Student: The target is the dinitrogenase iron-molybdenum cofactor biosynthesis domain-containing protein, a bacterial protein.
Target sequence: MKVAITSKGKTINAEIETRFSRCPFFVIVDTETGDSQAFENPGAPAKDAACMNTVKFLTDRGVKVVITGNVGHNAFVTIQDTPIRIYLGAKGTVRDALEDFEKRKLSRAKEPSVGFMEGLRKK
The starting design is a minibinder of 64 residues.
Starting binder sequence: DEEDDDELSPEETFRKFAANFKKELKKFKKMKKEGKASEEDMKYIRLFARVVMKLYERYMEANA

Backbone model:
């Protein structure tokens, strides 16, 4: 299956990027072959609704899992309507985050930010 | 930060996503008329529409 990791750089040794929607790169790993490839995220330069461009890029490439640091409300709402499962709390390198995922050390995002007051309280 | 988009009010969020959706829908309709629209293009437009509707619901809840 294909797993995408938000990254500051183009290799598995790069530092993870904690942002999802506007991360500069994704490192996409095929867990069956061990192959990896890095891509510039088309959502990063988007003027508005970056998460839509980011999620389209991922679905077009057959990604099933995303590993990242955090996810915002709009991105979560978007990705929840796709088959993609998103895992939070990644730290260290892309390799570290992938290893943490494989060892089941990362938590799947389970909670949408659905209330007006919940969104405001984060500010 | 996950980001500037999350700092917007529910109303501002809805309006920006709706405006973006309108542009994407126009682009899709042109592609469809030209016979260039794929199944993946259709799936994306449907996803975008659902997201806009969910953001509209958040906006309406904020005004309830």
């Amino acid at each position: 299956m294909k797993v995408a990791i938000t990254s500051k750089g183009k290799t598995i040794n790069a530092e993870i990027e904690t942002r999802f929607s506007r991360c500069p790169f994704f490192v996409i790993v095929d867990t069956e072959t061990g192959d990896s490839q890095a891509f510039e995220n088309p959502g990063a330069p988007a003027k508005d609704a970056a998460c839509m461009n980011t999620v389209k890029f991922l679905t077009d490439r057959g990604v099933k899992v995303v590993i990242t640091g955090n996810v915002g409300h709009n991105a979560f709402v978007t990705i929840q309507d796709t088959p993609i499962r998103i895992y939070l709390g990644a730290k260290g390198t892309v390799r570290d985050a992938l290893e943490d995922f494989e060892k089941r050390k990362l938590s799947r995002a389970k909670e949408p930010s659905v209330g007006f007051m919940e969104g405001l309280r984060k500010k | 930060d996950e980001e500037d988009d999350d700092e917007l009010s529910p109303e501002e969020t809805f309006r920006k996503f709706a405006a973006n959706f309108k542009k994407e829908l126009k682009k899709f309709k042109k592609m469809k008329k030209e016979g260039k629209a794929s199944e993946e293009d259709m799936k994306y437009i449907r996803l975008f529409a659902r997201v806009v509707m969910k953001l509209y619901e958040r906006y309406m809840e904020a005004n309830a």
How does it sit on the target?

Tutor: It has an acidic N-terminal loop followed by two helices. In the loop, binder Asp6 rests on target Gly72 and hydrogen-bonds to the backbone of target His73. On helix 1, binder Phe17 nestles among target Ala49, Cys51, Met52 and Asn74, binder Asn20 lies against Ala49, and binder Lys16 forms a salt bridge with target Asp48. On helix 2, binder Tyr44, Leu47, Phe48 and Val51 gather around target Met52, while binder Arg50 and Lys54 pair with target Asp81. All of this, poses and outcomes alike, comes from computed structure predictions, not from experiments. Each variant is built on the incumbent, which gives way only to a variant that ranks better.

Student: The first variant carries F17Y and T13I. Phe17 has the contacts you just gave, and Thr13 only grazes target Asn74. What happens?

Tutor: The pair is computed to be strongly unfavorable, so the incumbent stays. The model no longer settles on a reliable pose, so there are no new contacts to read. One possible reason is that tyrosine brings a polar hydroxyl to a largely nonpolar spot by target Cys51 and Met52, but T13I changes at the same time.

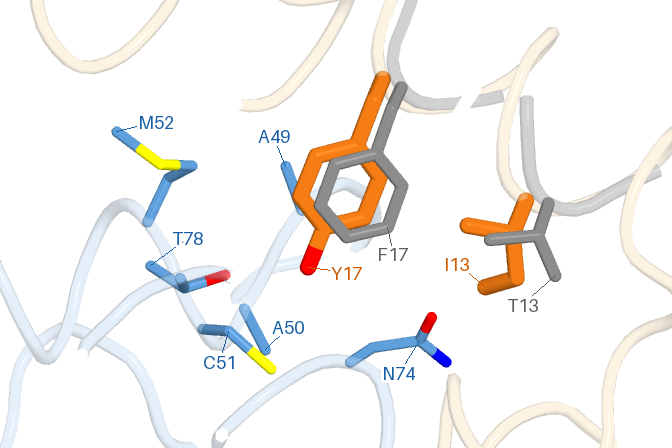
Close-up of F17Y and T13I near target Ala49, Cys51, Met52 and Asn74, with the old side chains in gray, the new ones in orange and the target's residues in blue. Here and below, any dashes link polar atoms that lie close in one sampled model; a bond that most other predictions lack is treated as absent in the text.

Student: Next come P10I and T13Q, both in helix 1. Pro10 has no steady contact with the target, and Thr13 still has only its light touch on target Asn74. Does this variant do any better against the incumbent?

Tutor: No, it is predicted to diminish binding sharply. Again no trustworthy pose emerges. The old contacts are too slight to explain so large a drop, and the two mutations can't be separated.

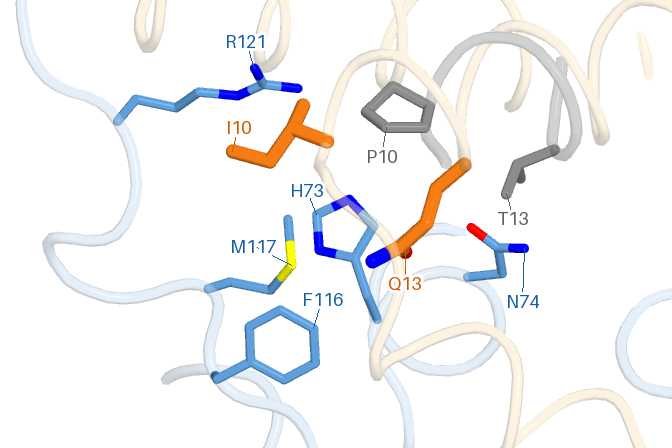
Close-up of T13Q and P10I, with target His73, Asn74 and Phe116 among the residues drawn.

Student: Now E2D and N20K. Glu2, in the loop, brushes target Arg19 and Asn70, and Asn20 lies against target Ala49. One mutation keeps the charge and the other adds one. How does the variant fare?

Tutor: It is predicted to be beneficial, by a plain margin, and becomes the incumbent with both mutations. Binder Asp2 now sits on target Ser21 and hydrogen-bonds to its side chain and backbone. Binder Lys20 keeps Ala49 and adds hydrogen bonds to target Asn53 and to the backbone of Asp48 and Ala49. A likely factor is that lysine is longer than asparagine and its positive charge suits the neighborhood of Asp48, though the gain belongs to the pair.

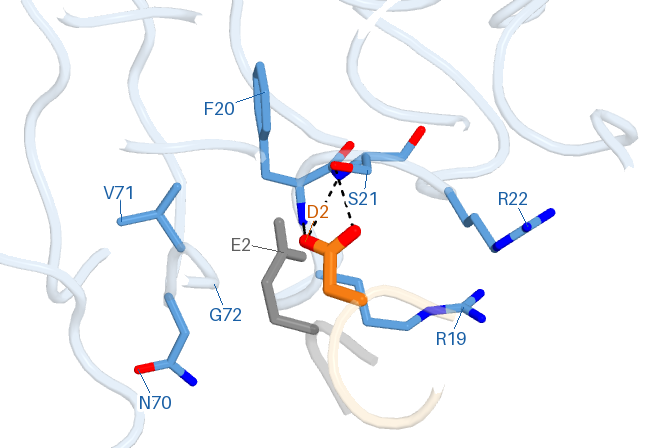
Close-up of E2D, with target Arg19, Ser21, Asn70 and Gly72 among the residues drawn.

Student: On that new incumbent, F48Y and K54R alter helix 2. Phe48 sits on target Met52; Lys54 touches target Val77 and pairs with Asp81. Both swaps look conservative. Are they?

Tutor: The variant is computed to be unfavorable, plainly though not drastically. Binder Arg54 keeps both of Lys54's contacts, and binder Tyr48 adds target Lys56 and a hydrogen bond to the backbone of Met52. But the pose shifts: binder Tyr44 leaves Met52, Arg50 loses its salt bridge with Asp81, and binder Glu40 ends up near target Asp60, a like charge. Those losses may outweigh the gains, and nothing shows which mutation causes them.

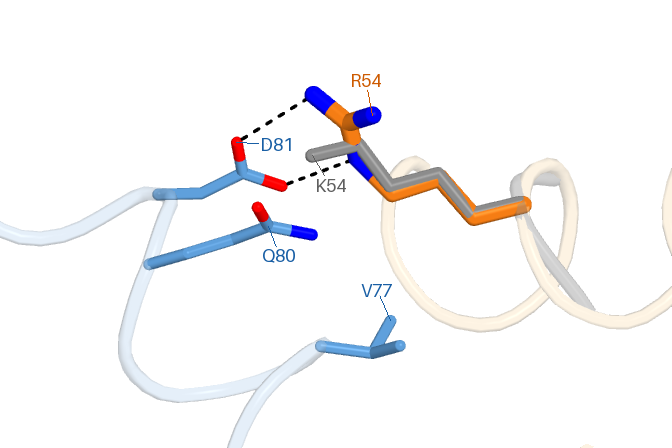
Close-up of K54R beside target Val77, Gln80 and Asp81.

Student: The next variant has F17W, K20Q and E61Q. Phe17 fills its place by target Ala49, Cys51, Met52 and Asn74, Lys20 holds the hydrogen bonds it has just gained, and Glu61 touches nothing steadily. Does a larger aromatic help?

Tutor: Not in this company: the variant is predicted to be strongly deleterious. Binder Trp17 touches the same four target residues as before, while Gln20 keeps only Ala49 and Gln61 still touches nothing steadily. Losing lysine's charge and hydrogen bonds probably hurts, but the bulk of tryptophan can't be ruled out.

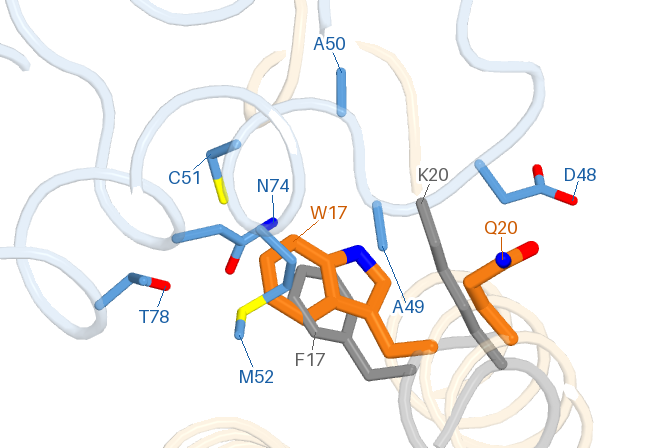
Close-up of F17W and K20Q, with target Asp48, Ala49, Cys51 and Met52 among the residues drawn.

Student: What about K23R with E40S? Lys23 has no steady contact, and Glu40 just reaches target Asp60.

Tutor: That variant is predicted to be neutral, so the incumbent is kept. Binder Ser40 forms a hydrogen bond with Asp60, Arg23 still finds no steady partner, and binder Lys16 loses its salt bridge with target Asp48. Perhaps relief from the like charges of Glu40 and Asp60 is offset by that loss.

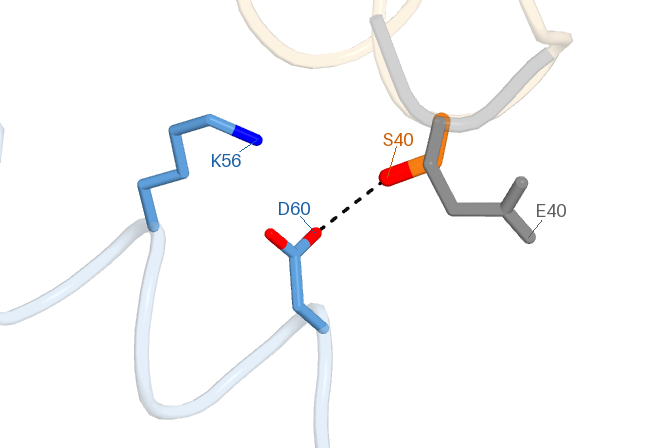
Close-up of E40S beside target Lys56 and Asp60.

Student: Then E40A, V51D and R58K, all on helix 2. Glu40 is at the edge by target Asp60, Val51 sits against target Met52 and Thr78, and Arg58 lies on target His73. What does the prediction say?

Tutor: Binding is predicted to diminish greatly, and the pose can't be trusted. V51D is the natural suspect, since it puts a negative charge where a nonpolar side chain met Met52, but the variant doesn't isolate it.

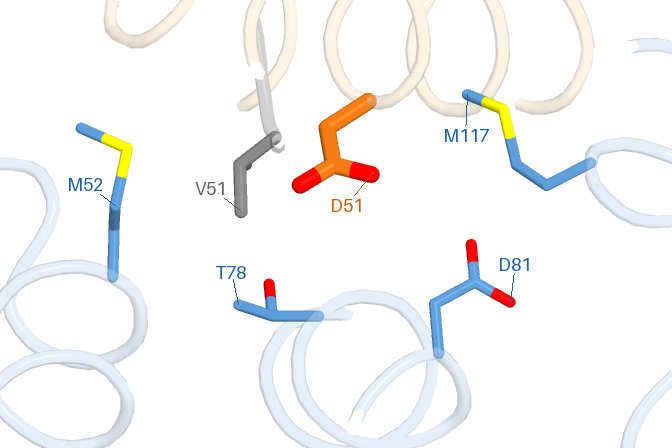
Close-up of V51D near target Met52, Thr78, Asp81 and Met117.

Student: Now D6N, T13D and L55F. Asp6 contacts target Gly72 and His73 and hydrogen-bonds to the backbone of His73 and Asn74. Thr13 barely meets Asn74, and Leu55 lightly touches His73 and Asn74. Can the site absorb all three?

Tutor: Apparently not; they are computed to be strongly unfavorable together. The binder shifts. Binder Asn6 keeps only a faint touch on Asn74, Asp13 hydrogen-bonds to Asn74, Phe55 rests on it, and binder Glu7 moves onto His73. The larger Phe55 may help force the shift, but the new contacts alone don't account for so large a loss.

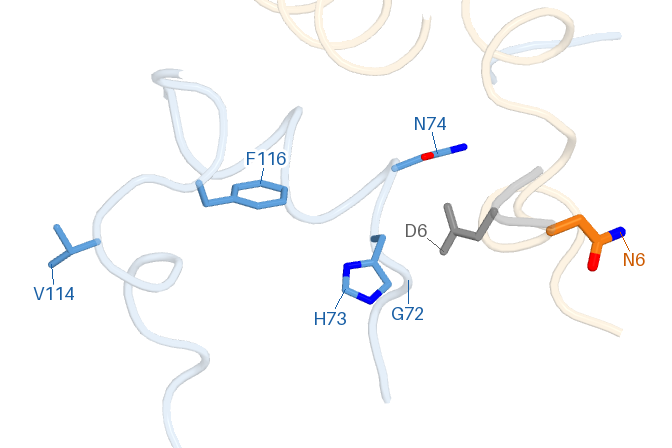
Close-up of D6N, with target Gly72, His73 and Asn74 among the residues drawn.

Student: K20D, L47F and R50L come next. Lys20 has its hydrogen bonds around target Asp48, Ala49 and Asn53, Leu47 touches target Met52, Asp81 and Thr82, and Arg50 pairs with Asp81. How does the variant compare?

Tutor: It is predicted to be far more deleterious than neutral, with no dependable pose. K20D reverses a charge right beside the target's own Asp48, so repulsion is a reasonable suspicion. The other two mutations may share the blame.

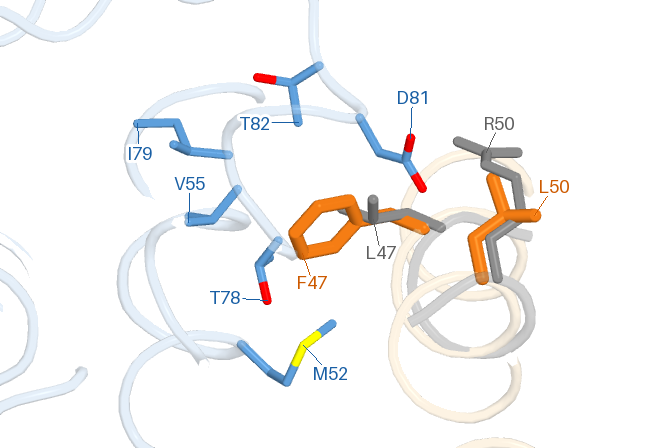
Close-up of L47F and R50L, laid onto the earlier design's pose, with target Met52, Asp81 and Thr82 among the residues drawn.

Student: Another variant stays nonpolar at the center: L47V and V51F, plus E61I. Leu47 and Val51 both meet target Met52, and Glu61 has no steady contact. Is being nonpolar enough?

Tutor: It doesn't seem so, as the variant is predicted to diminish binding strongly. The pose is unreliable too. One side chain shrinks and its neighbor grows, so a poorer fit around Met52 is plausible, though E61I is also present.

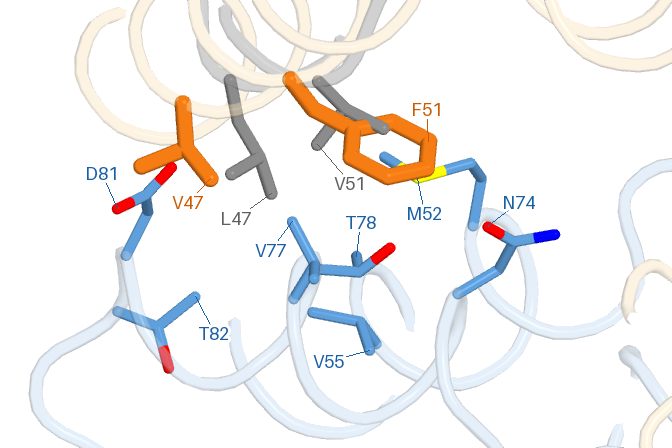
Close-up of V51F and L47V, with target Met52, Val55, Thr78 and Asp81 among the residues drawn.

Student: D5E, D6F and D41N test the acidic residues. Asp5 barely touches target Ala50 and Asn74, Asp6 holds Gly72, His73 and Asn74, and Asp41 forms a salt bridge with target Lys56. Do these matter?

Tutor: Less than their contacts suggest: the variant is computed to be neutral. The pose shifts, and none of the three new side chains has a steady target contact. The lost contacts don't explain why the ranking holds. With no gain, the incumbent remains.

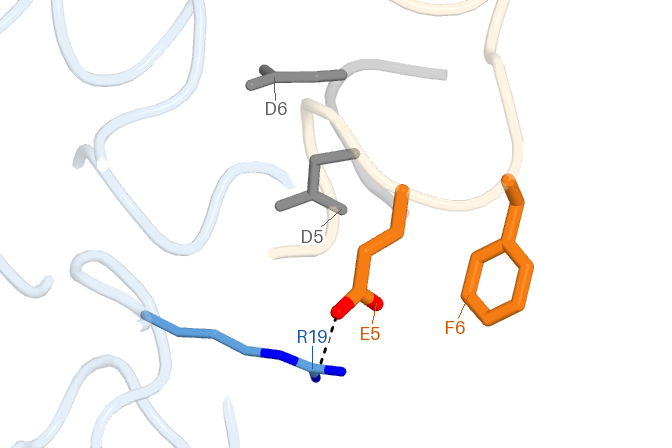
Close-up of D6F and D5E, with the old binder laid onto the new pose and target Arg19 drawn.

Student: D2W and E40T follow. Asp2 rests on target Ser21 and hydrogen-bonds to it, while Glu40 barely reaches target Asp60. Does losing Asp2 undo the earlier gain?

Tutor: The ranking hardly moves; this variant, too, is predicted to be neutral. Binder Trp2 makes no steady contact, and Thr40 still only skims Asp60. As the pose shifts, binder Asp4 forms a salt bridge with target Arg22, and the backbone of binder Asp5 hydrogen-bonds to target Asn74. Neighboring acids may be making up for Asp2.

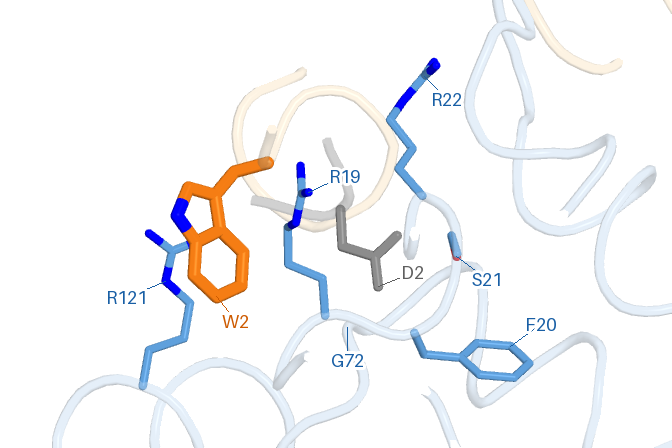
Close-up of D2W, with target Arg19, Ser21, Arg22 and Gly72 among the residues drawn.

Student: D2E, D6N and R50F are next. Asp2 binds target Ser21, Asp6 reaches target Gly72, His73 and Asn74, and Arg50 pairs with target Asp81. Is it costly to change all three?

Tutor: No clear cost appears, and the variant is predicted to be neutral. Binder Glu2 moves to target Arg19, Asn6 has no steady contact, and Phe50 lies against Asp81 without a salt bridge. Binder Lys54 loses its salt bridge with Asp81 as well. The contacts look poorer, and they don't say why the ranking survives.

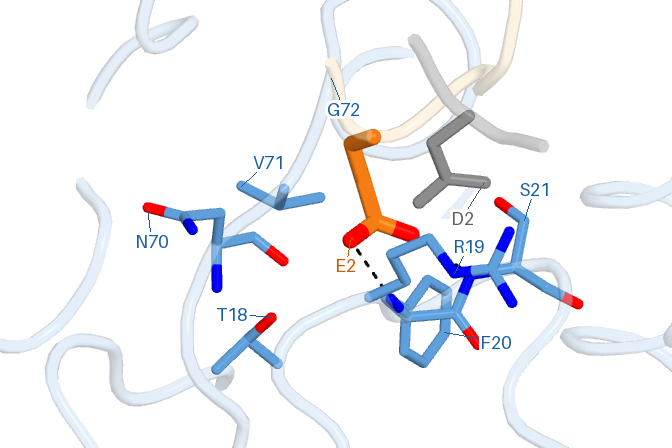
Close-up of D2E, with target Arg19, Ser21, Asn70 and Gly72 among the residues drawn.

Student: Y44R, R58V and E61I go back to helix 2. Tyr44 sits on target Met52 and Lys56, Arg58 on target His73, and Glu61 on nothing steady. What is the result?

Tutor: A strongly unfavorable one, as computed, with no pose to rely on. Arginine at 44 would replace an aromatic ring with a positive charge near the target's Lys56, which is a plausible problem, but not one isolated here.

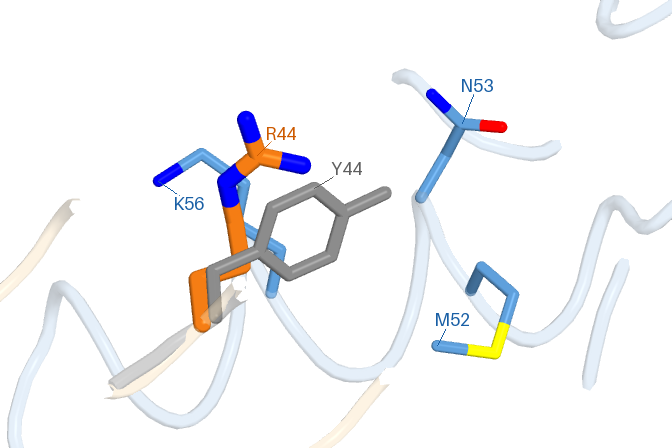
Close-up of Y44R, laid onto the earlier design's pose, near target Met52, Asn53 and Lys56.

Student: What of D5N with K54P? Asp5 makes only faint contact with target Ala50 and Asn74; Lys54 touches target Val77 and pairs with Asp81.

Tutor: Together they are predicted to be strongly deleterious. Neither binder Asn5 nor Pro54 has a steady target contact. Proline tends to disrupt a helix and can't replace lysine's charge, so K54P is the likelier cause, although D5N comes with it.

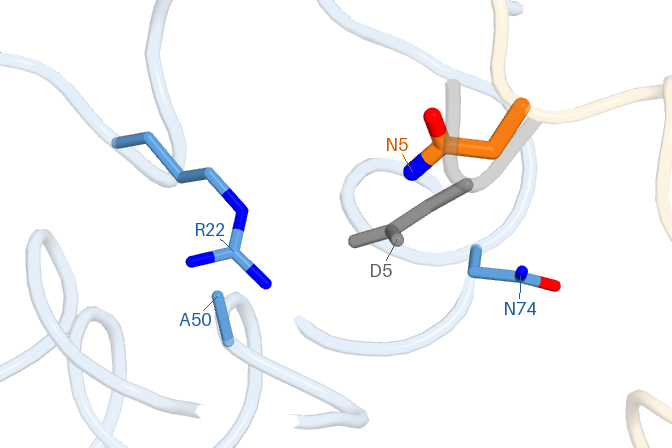
Close-up of D5N near target Arg22, Ala50 and Asn74.

Student: K20M, D41E and V51L look milder. Lys20 makes its hydrogen bonds near target Asp48, Asp41 pairs with target Lys56, and Val51 meets target Met52 and Thr78. Are they tolerated?

Tutor: No, predicted binding drops heavily, and the pose is lost. Methionine has no charge to offer near Asp48, which may be part of it. The mutations at 41 and 51 are subtler, but they aren't cleared.

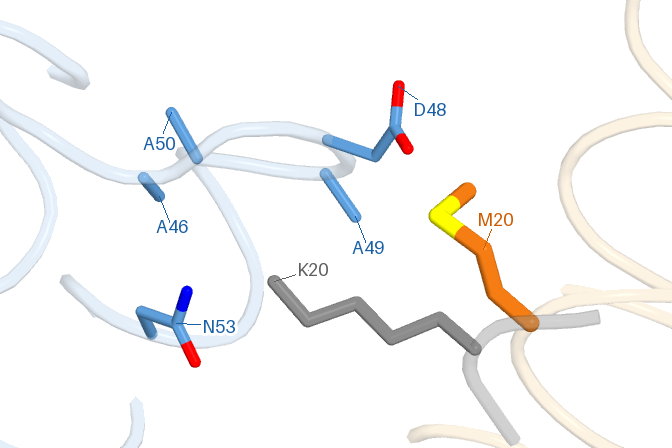
Close-up of K20M, with target Asp48, Ala49 and Asn53 among the residues drawn.

Student: R50T and A64I are next. Arg50 has its salt bridge with target Asp81, and Ala64, at the C-terminal end, touches nothing steadily. Is that salt bridge essential?

Tutor: It doesn't look essential, since the variant is predicted to be neutral. Binder Thr50 barely meets Asp81, and Ile64 has no steady contact. Binder Glu3, however, now rests on target Ser21 and hydrogen-bonds to its side chain and backbone, which may compensate. The incumbent still holds.

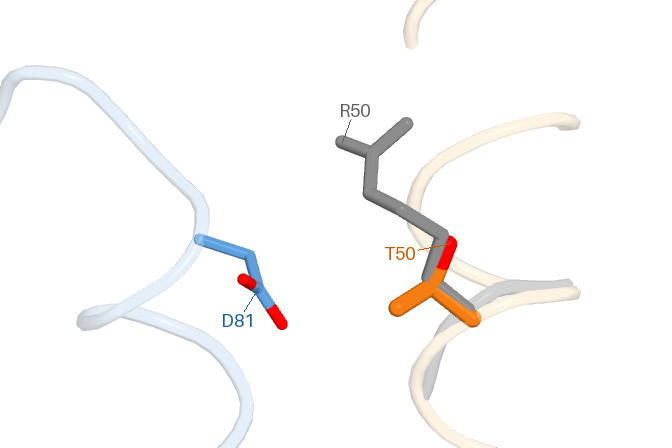
Close-up of R50T beside target Asp81.

Student: Finally, E3D, K23R and K43R. All three keep their charge, and none of the old residues has a steady target contact in the incumbent. Can such mutations matter?

Tutor: They can: the variant is predicted to boost binding plainly and becomes the incumbent. Binder Asp3 pairs with target Arg22, Arg23 with target Asp48, and Arg43 with target Asp60. Binder Asp2 also reaches target Phe20, Val71 and Gly72, while Lys16 gives up its salt bridge with Asp48. The new pairings of opposite charge probably help, but the credit is shared.

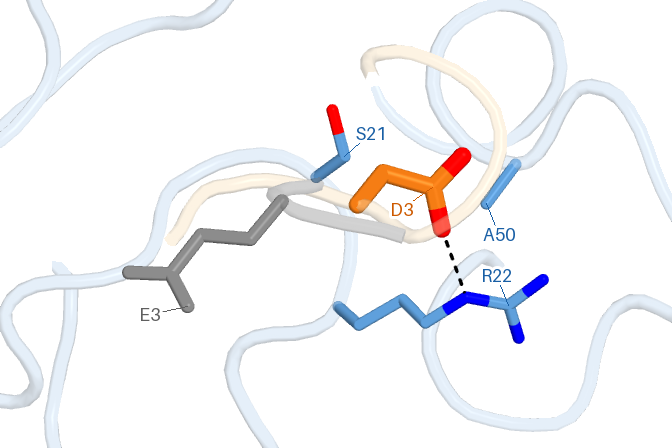
Close-up of E3D near target Ser21, Arg22 and Ala50.

Student: So which design ends up best?

Tutor: This last one, with E2D, E3D, N20K, K23R and K43R. It is predicted to be far better than the start, with a confident interface.
Final binder sequence: DDDDDDELSPEETFRKFAAKFKRELKKFKKMKKEGKASEEDMRYIRLFARVVMKLYERYMEANA

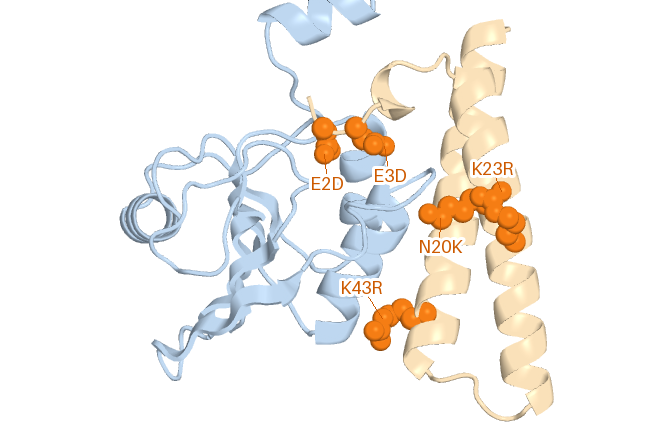
The whole final complex, with the target in pale blue, the binder in pale orange and the side chains that differ from the start as orange spheres.

Student: What does this target want from a binder, then?

Tutor: The predictions favor a nonpolar core around target Met52, made by binder Phe17, Tyr44, Leu47, Phe48 and Val51. Every variant that changes one of these ranks worse, even with another nonpolar side chain, so keep their size and character; since other mutations always came along, no single position is proven critical. Around that core, the predictions favor charge matching. Positive side chains at 20 and 23 suit target Asp48, and one at 43 suits Asp60. Replacing Lys20 with Gln, Asp or Met always goes with a large predicted loss, again in mixed company. Small acids at 2 and 3 suit the stretch from Phe20 to Arg22, but position 2 tolerates Trp or Glu in neutral variants.

Some contacts seem replaceable. Asp6 and Arg50 each change in two neutral variants, so their hydrogen bonds and salt bridge look helpful at most. At 54, keep a positive charge and avoid proline. Above all, avoid putting charge into the Met52 core or a negative charge beside Asp48, and don't judge a mutation by its contact count alone.